The target was a TIGR03618 family F420-dependent PPOX class oxidoreductase from a Dehalococcoidia bacterium. Its binding site lay mostly on strands that mixed hydrophobic and polar side chains, with helices and loops adding several charged groups.

Target sequence: MALMTDDQATYLRERQVGVLATSKKDGSPQQAMITYLFDGSHIVISTLKTSAKIHNIRRQPRVSLLVPDGKQQVIAYGTAEVLDGRERDRYIMAIREHQGDPLPADYDLDRFHERLNELGRVIIRITPQRVLN

Starting minibinder, 81 residues: DDDDDDEELRRRFIRLFQLLMQKFGPDPIIARVLVSSDNDYDDIASFIRLYLRKKGISKSALRSFAIDNGFADLIDFLLEA

The two are predicted to dock like this:
């Protein structure tokens, strides 16, 4: 059974801005506007490891993303993982490509990995579990 | 200290973004980030990157604009990650 309809998947793929809801230490909700990329399976968000949203997700990984557009919206409920390994690198490369700024083909991927670690760059990867509109 | 530096970076990214939108036109969805209180400087930078993509602003145009307006130090962060 499909997790989301084709229309919902297209909606997510064609948009890049949403409101991410996470849980603060005291359990109360926190929301932030973020940019995201939907690759057909996962919603990915680039951020710094020191961000409040990372601390919240490491504590409680259940999240939601509201993607509004005028009179339309999609809400994705899911579980977030924080990635800082080679899969993080590949997601950052995909985001750069989507932005029209890909890494050069001969770029040193080990150096890229090390630089992302130095910056504290991480990926939030959300696996949608329920999608509504 | 470090918290003061992060808040100063946030204000400088907001100011750069305001100037970009004055020059190249607003985007009503993206502009909402400027009134959000819970976004840090990296969040603002991510919205600047999206704005540049949507407006078709090249890396060289951004660099020239940022240098001309006193934001040369922010460019490497915007273009690097």

The starting binder met the target mainly through its second helix and the preceding loop. Binder Phe47 rested on target Val17, Met33, Ile34 and Thr35, while binder Asp42 and Asp43 formed salt bridges with target Arg121 and Lys53, respectively.

All structures, and every gain or loss in binding, were computed predictions that no measurement checked. Each design made one swap in the reference, meaning the best design up to that point.

## Design 1: K54R

Binder Lys54, in the second helix, had no lasting contact with the target. With arginine there, the design ranked better and became the reference. Arg54 only grazed target Gln16, but elsewhere binder Asp38 gained packing and a hydrogen bond with target Gln30, and binder Ser46 hydrogen-bonded to target Thr35. Binder Arg32 left target Met33. The benefit may have come from this adjusted fit more than from the arginine's own contact.

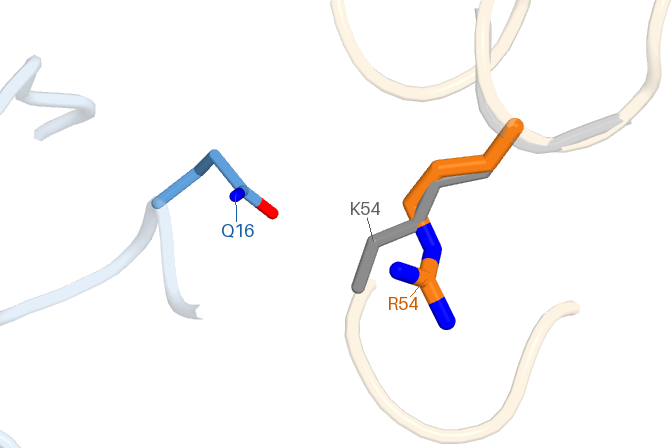
K54R near target Gln16, with the old side chain in gray, the new one in orange and the target residue in blue. These views use one predicted model apiece and draw its polar contacts as dashes; the text counts only contacts that most of the models share.

## Design 2: D40E

Asp40, in the binder loop before the second helix, lightly touched target Ser51. Lengthening it to glutamate decreased predicted affinity. Glu40 hydrogen-bonded to target Ser51 and the Ala52 backbone, and formed a salt bridge with target Lys53. However, binder Asp38 lost target Gln30, and binder Ser46 lost its hydrogen bond to target Thr35. Those losses probably outweighed the attractive local chemistry.

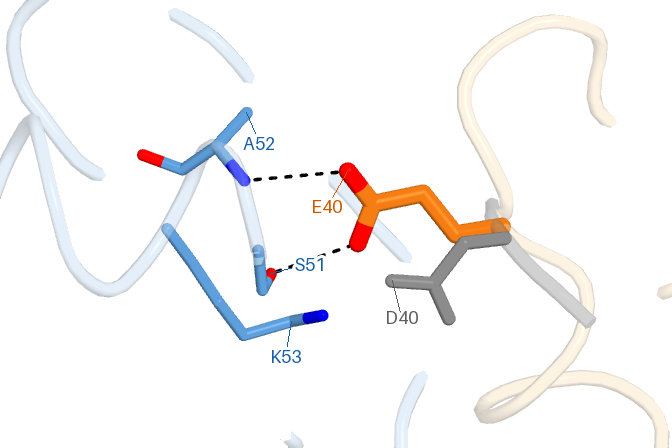
D40E with target Ser51, Ala52 and Lys53.

## Design 3: D40N

The same binder Asp40, beside target Ser51, became asparagine, which is similar in size but neutral. This design ranked worse than the reference. Asn40 merely brushed target Ser51 and Lys53, and the hydrogen bonds to target Gln30 and Thr35 again disappeared. Together, the two swaps suggested that aspartate supported a loop arrangement that allowed those bonds.

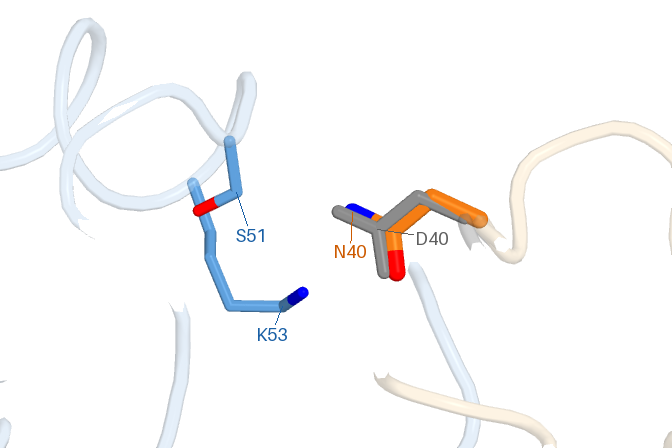
D40N with target Ser51 and Lys53.

## Design 4: V33W

Binder Val33, a loop residue in faint contact with target Val17 and Met33, was swapped for tryptophan. Predicted affinity decreased. Trp33 lay against target Met33, and binder Asp40 gained a hydrogen bond to target Ser51. These contacts did not explain the decrease, although the bulky ring may have been awkward for the loop to accommodate.

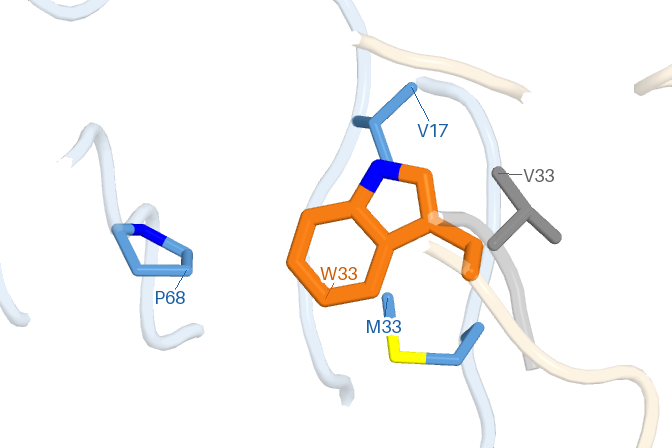
V33W with target Val17, Met33 and Pro68.

## Design 5: P28K

Lysine replaced binder Pro28, a loop residue with no persistent target contact. Predicted affinity increased, making K54R+P28K the reference. Lys28 found no regular partner on the target either, but binder Val33 now settled against target Val17. Proline restricts the backbone, so removing it may have let the loop fit this hydrophobic spot more closely.

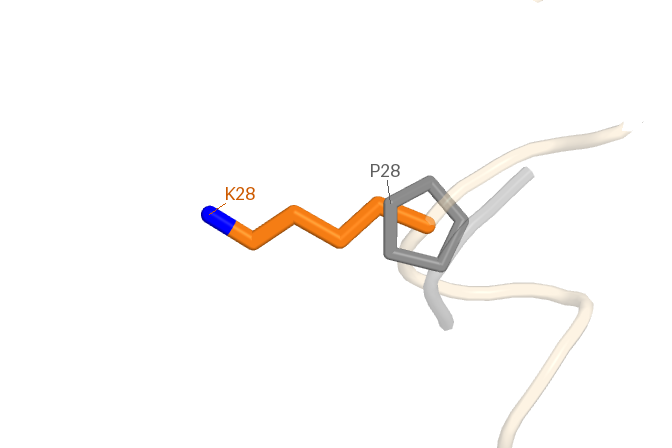
P28K, with no target residue near enough to draw.

## Design 6: N39A

Binder Asn39 reached from the loop to hydrogen-bond with the backbone of target Met33. Trimmed to alanine, it gave a design that ranked far worse. Ala39 made no stable target contact. Binder Val33 and Leu34 lost their packing on target Val17 and Met33, and the hydrogen bond to target Gln30 broke. Other contacts appeared without making up the difference, suggesting that Asn39 had anchored the loop.

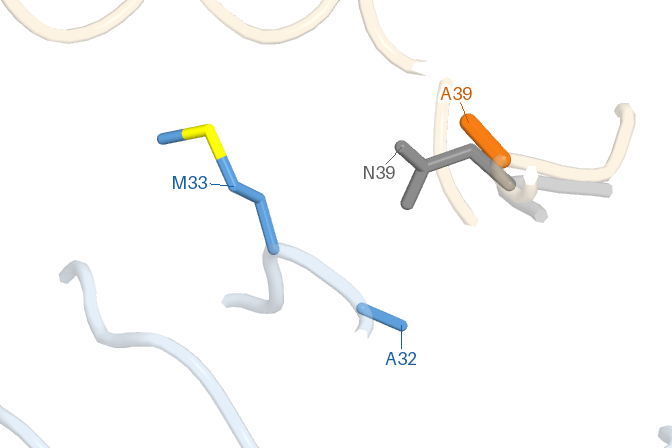
N39A with target Ala32 and Met33.

## Design 7: D38G

In the binder loop, Asp38 both leaned on and hydrogen-bonded to target Gln30. Swapping it for glycine decreased predicted affinity. Gly38 only skimmed target Ala32, while binder Ile29 and Arg32 took over from Val33 and Leu34 against target Val17 and Met33. The likely costs were the missing polar contact and a more flexible backbone.

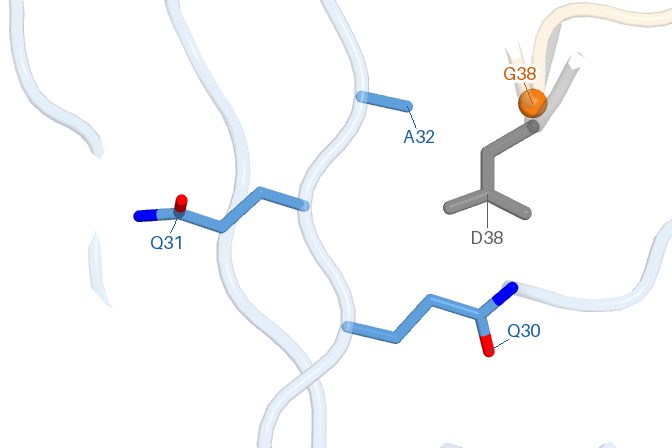
D38G with target Gln30, Gln31 and Ala32.

## Design 8: D5E

Asp5, in the binder's first helix, had no regular target partner and was changed to glutamate. The ranking was essentially unchanged, and the swap was not kept. Glu5 did not engage the target either, so a slightly longer side chain of the same charge presumably had little to affect.

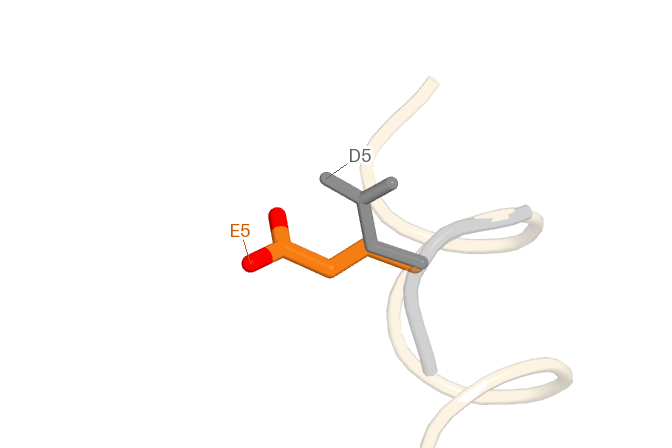
D5E, with no target residue close enough to show.

## Design 9: D38E

Binder Asp38, the loop's partner for target Gln30, was lengthened to glutamate. The design ranked about level with the reference, which stayed in place. Glu38 preserved both the hydrogen bond and the packing. Set beside the glycine result, this suggested that reaching target Gln30 with a hydrogen-bonding group mattered more than exact length.

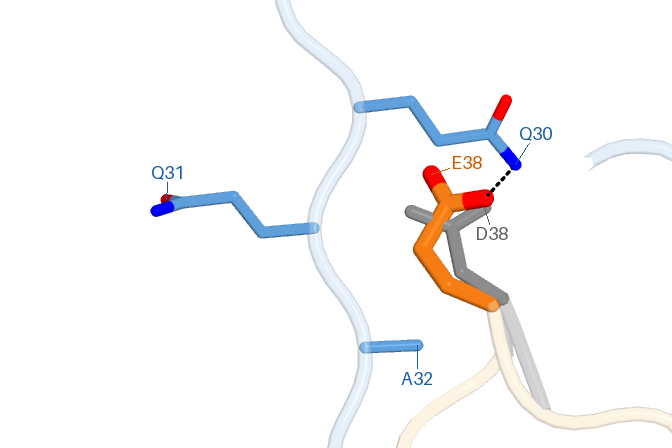
D38E with target Gln30, Gln31 and Ala32.

## Design 10: R53S

Arg53, on the binder's second helix, lay against target His98 and Gln99. Serine in its place left predicted affinity about the same, so the reference kept arginine. Ser53 touched target Gln99 and hydrogen-bonded to its backbone, while binder Leu50 gained contact with target Thr35. These additions may have balanced the loss of packing on target His98.

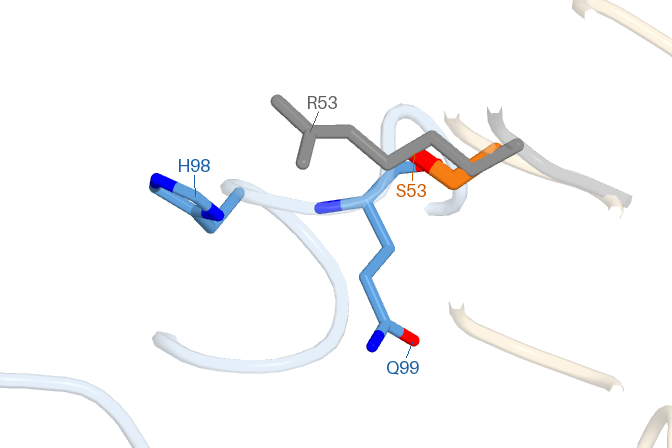
R53S with target His98 and Gln99.

## Design 11: R53T

Threonine next replaced binder Arg53, the residue resting on target His98 and Gln99. Again the ranking hardly moved, and the reference stood. Thr53 met target Gln99 without serine's hydrogen bond, and binder Leu50 again reached target Thr35. Neither that bond nor arginine's length and charge seemed essential here.

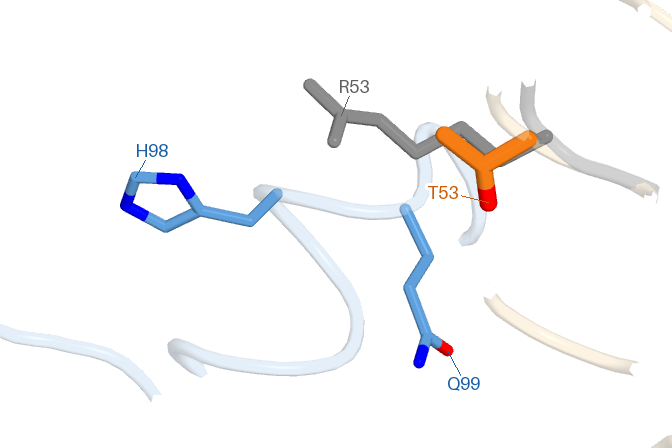
R53T with target His98 and Gln99.

## Design 12: D42G

Binder Asp42, early in the second helix, sat against target Leu48 and formed a salt bridge with target Arg121. With glycine there, the design ranked worse. Gly42 hydrogen-bonded to that arginine through its backbone, but the salt bridge was gone, as was the bond from binder Ser46 to target Thr35. A neutral backbone group was probably a poor substitute for a carboxylate, and glycine may also have loosened the helix.

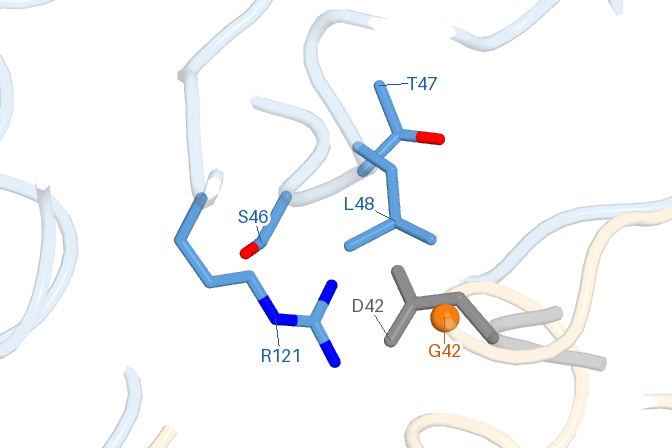
D42G with target Ser46, Thr47, Leu48 and Arg121.

## Design 13: D42L

Leucine offered a hydrophobic replacement for binder Asp42 beside target Leu48 and Arg121. Predicted affinity decreased sharply. Leu42 pressed against target Thr47, Leu48 and Arg121, and its neighbors gained contacts, but binder Val33 and Leu34 lost their packing and binder Ser46 its hydrogen bond. Both swaps here pointed to a need for negative charge. Leucine may have cost more because its bulk also shifted the binder.

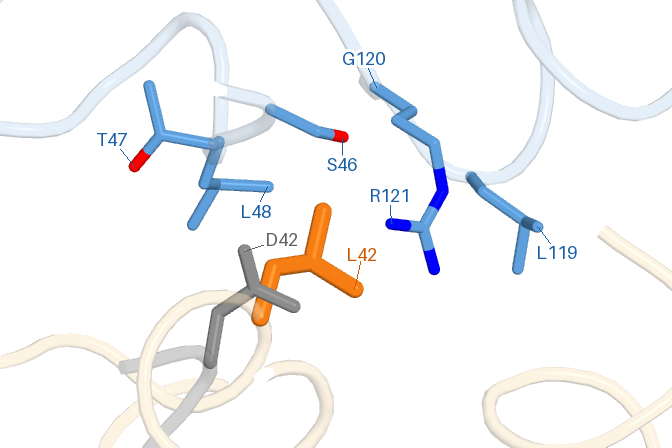
D42L among target residues including Thr47, Leu48 and Arg121.

## Design 14: N39I

Binder Asn39, the loop's link to the backbone of target Met33, became isoleucine. The result was a large decrease in predicted affinity. Ile39 scarcely reached that methionine, and the loop's hydrophobic contacts rearranged. Like alanine, isoleucine has no side-chain group for hydrogen bonding, so the shared problem was probably the missing amide, which bulk could not replace.

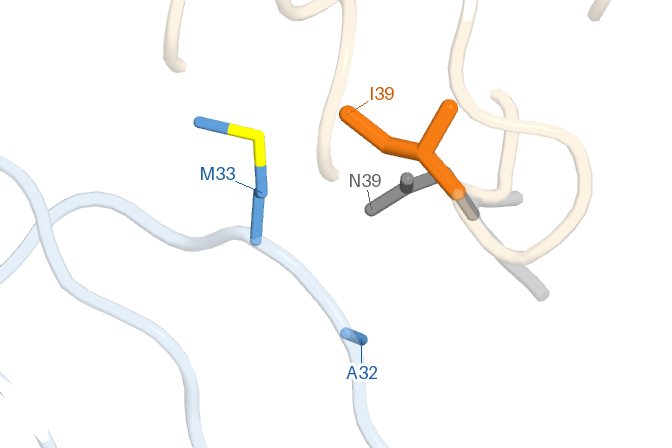
N39I with target Ala32 and Met33.

## Design 15: L34H

Leu34, in the binder loop, rested on target Met33 and was swapped for histidine. The design ranked much like the reference and was not carried forward. His34 kept that contact, and binder Phe47 gained one with target Val17. A ring can lie against methionine's flexible side chain, which may explain why a more polar residue was tolerated.

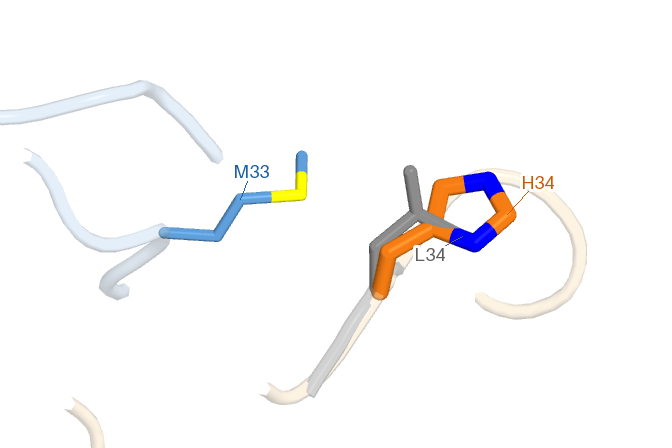
L34H with target Met33.

## Design 16: K59G

Lys59, on the binder's third helix, formed a salt bridge with target Asp101 but also sat near the positive target Arg96. Glycine brought no clear change in predicted affinity, and lysine was retained. Gly59 had no lasting target contact, while binder Leu50 and Arg53 gained contacts with target Gln99, and Arg53 came near target Arg96. The attractions and repulsions exchanged may have roughly canceled.

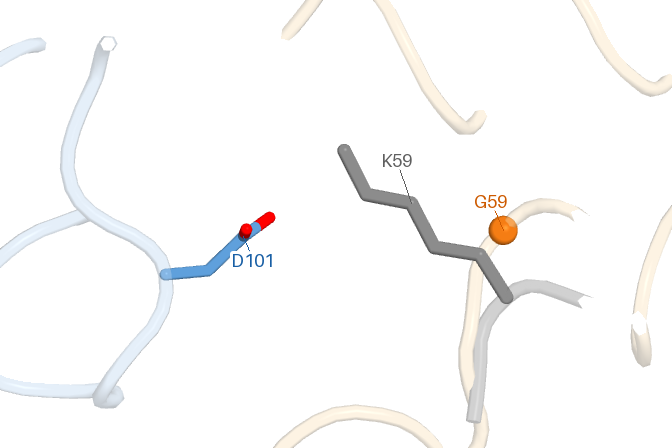
K59G with target Asp101.

## Design 17: L52M

Binder Leu52, in the second helix, made no sustained contact with the target. Its methionine variant ranked worse. Met52 also stayed off the target, yet binder Val33 and Leu34 lost their packing and Asp38 its hydrogen bond, while binder Ile29, Phe47 and Leu50 gained contacts. Altered packing within the binder may have spread to the loop, though the contacts alone could not establish this.

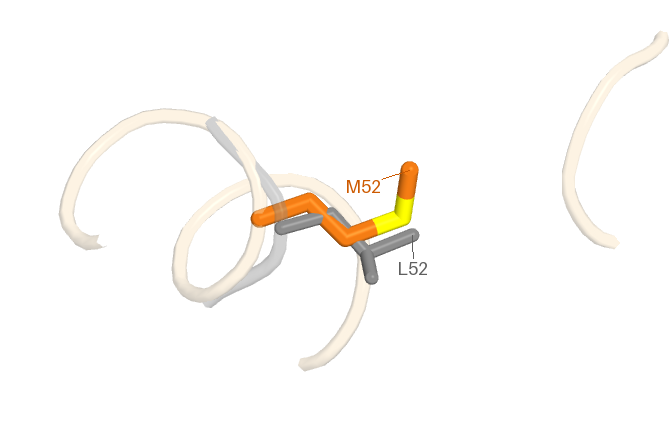
L52M, with no target residue within drawing range.

## The final design and what the predictions favored

The best design overall was K54R+P28K. It ranked far better than the start, and its interface was predicted with confidence.

Final sequence: DDDDDDEELRRRFIRLFQLLMQKFGPDKIIARVLVSSDNDYDDIASFIRLYLRRKGISKSALRSFAIDNGFADLIDFLLEA

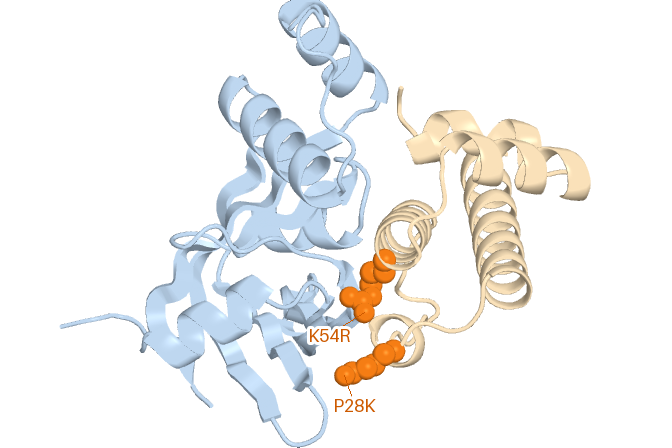
The final complex, with the target in pale blue, the binder in pale orange and binder Lys28 and Arg54 as orange spheres.

The predictions most clearly favored precise polar contacts with the target's strands: binder Asn39 bonding to the backbone of target Met33, binder Asp42 pairing with target Arg121, and aspartate or glutamate at binder position 38 reaching target Gln30. Around these, binder Val33 and Leu34 covered target Val17 and Met33, with histidine also acceptable at 34. Binder Tyr41, Asp43, Ser46 and Phe47 added aromatic packing and polar contacts, but were never swapped, so their importance remained untested.

Lysine at binder position 28 and arginine at 54 were favored, apparently for indirect effects on the fit, while positions 5, 53 and 59 tolerated the swaps tried. On the binder, the predictions argued against nonpolar replacements at 39 or 42, glycine at 38 or 42, tryptophan at 33, and even conservative swaps of Asp40 or Leu52. Overall, they favored preserving the loop's fit and its polar anchors over adding new contacts at their expense.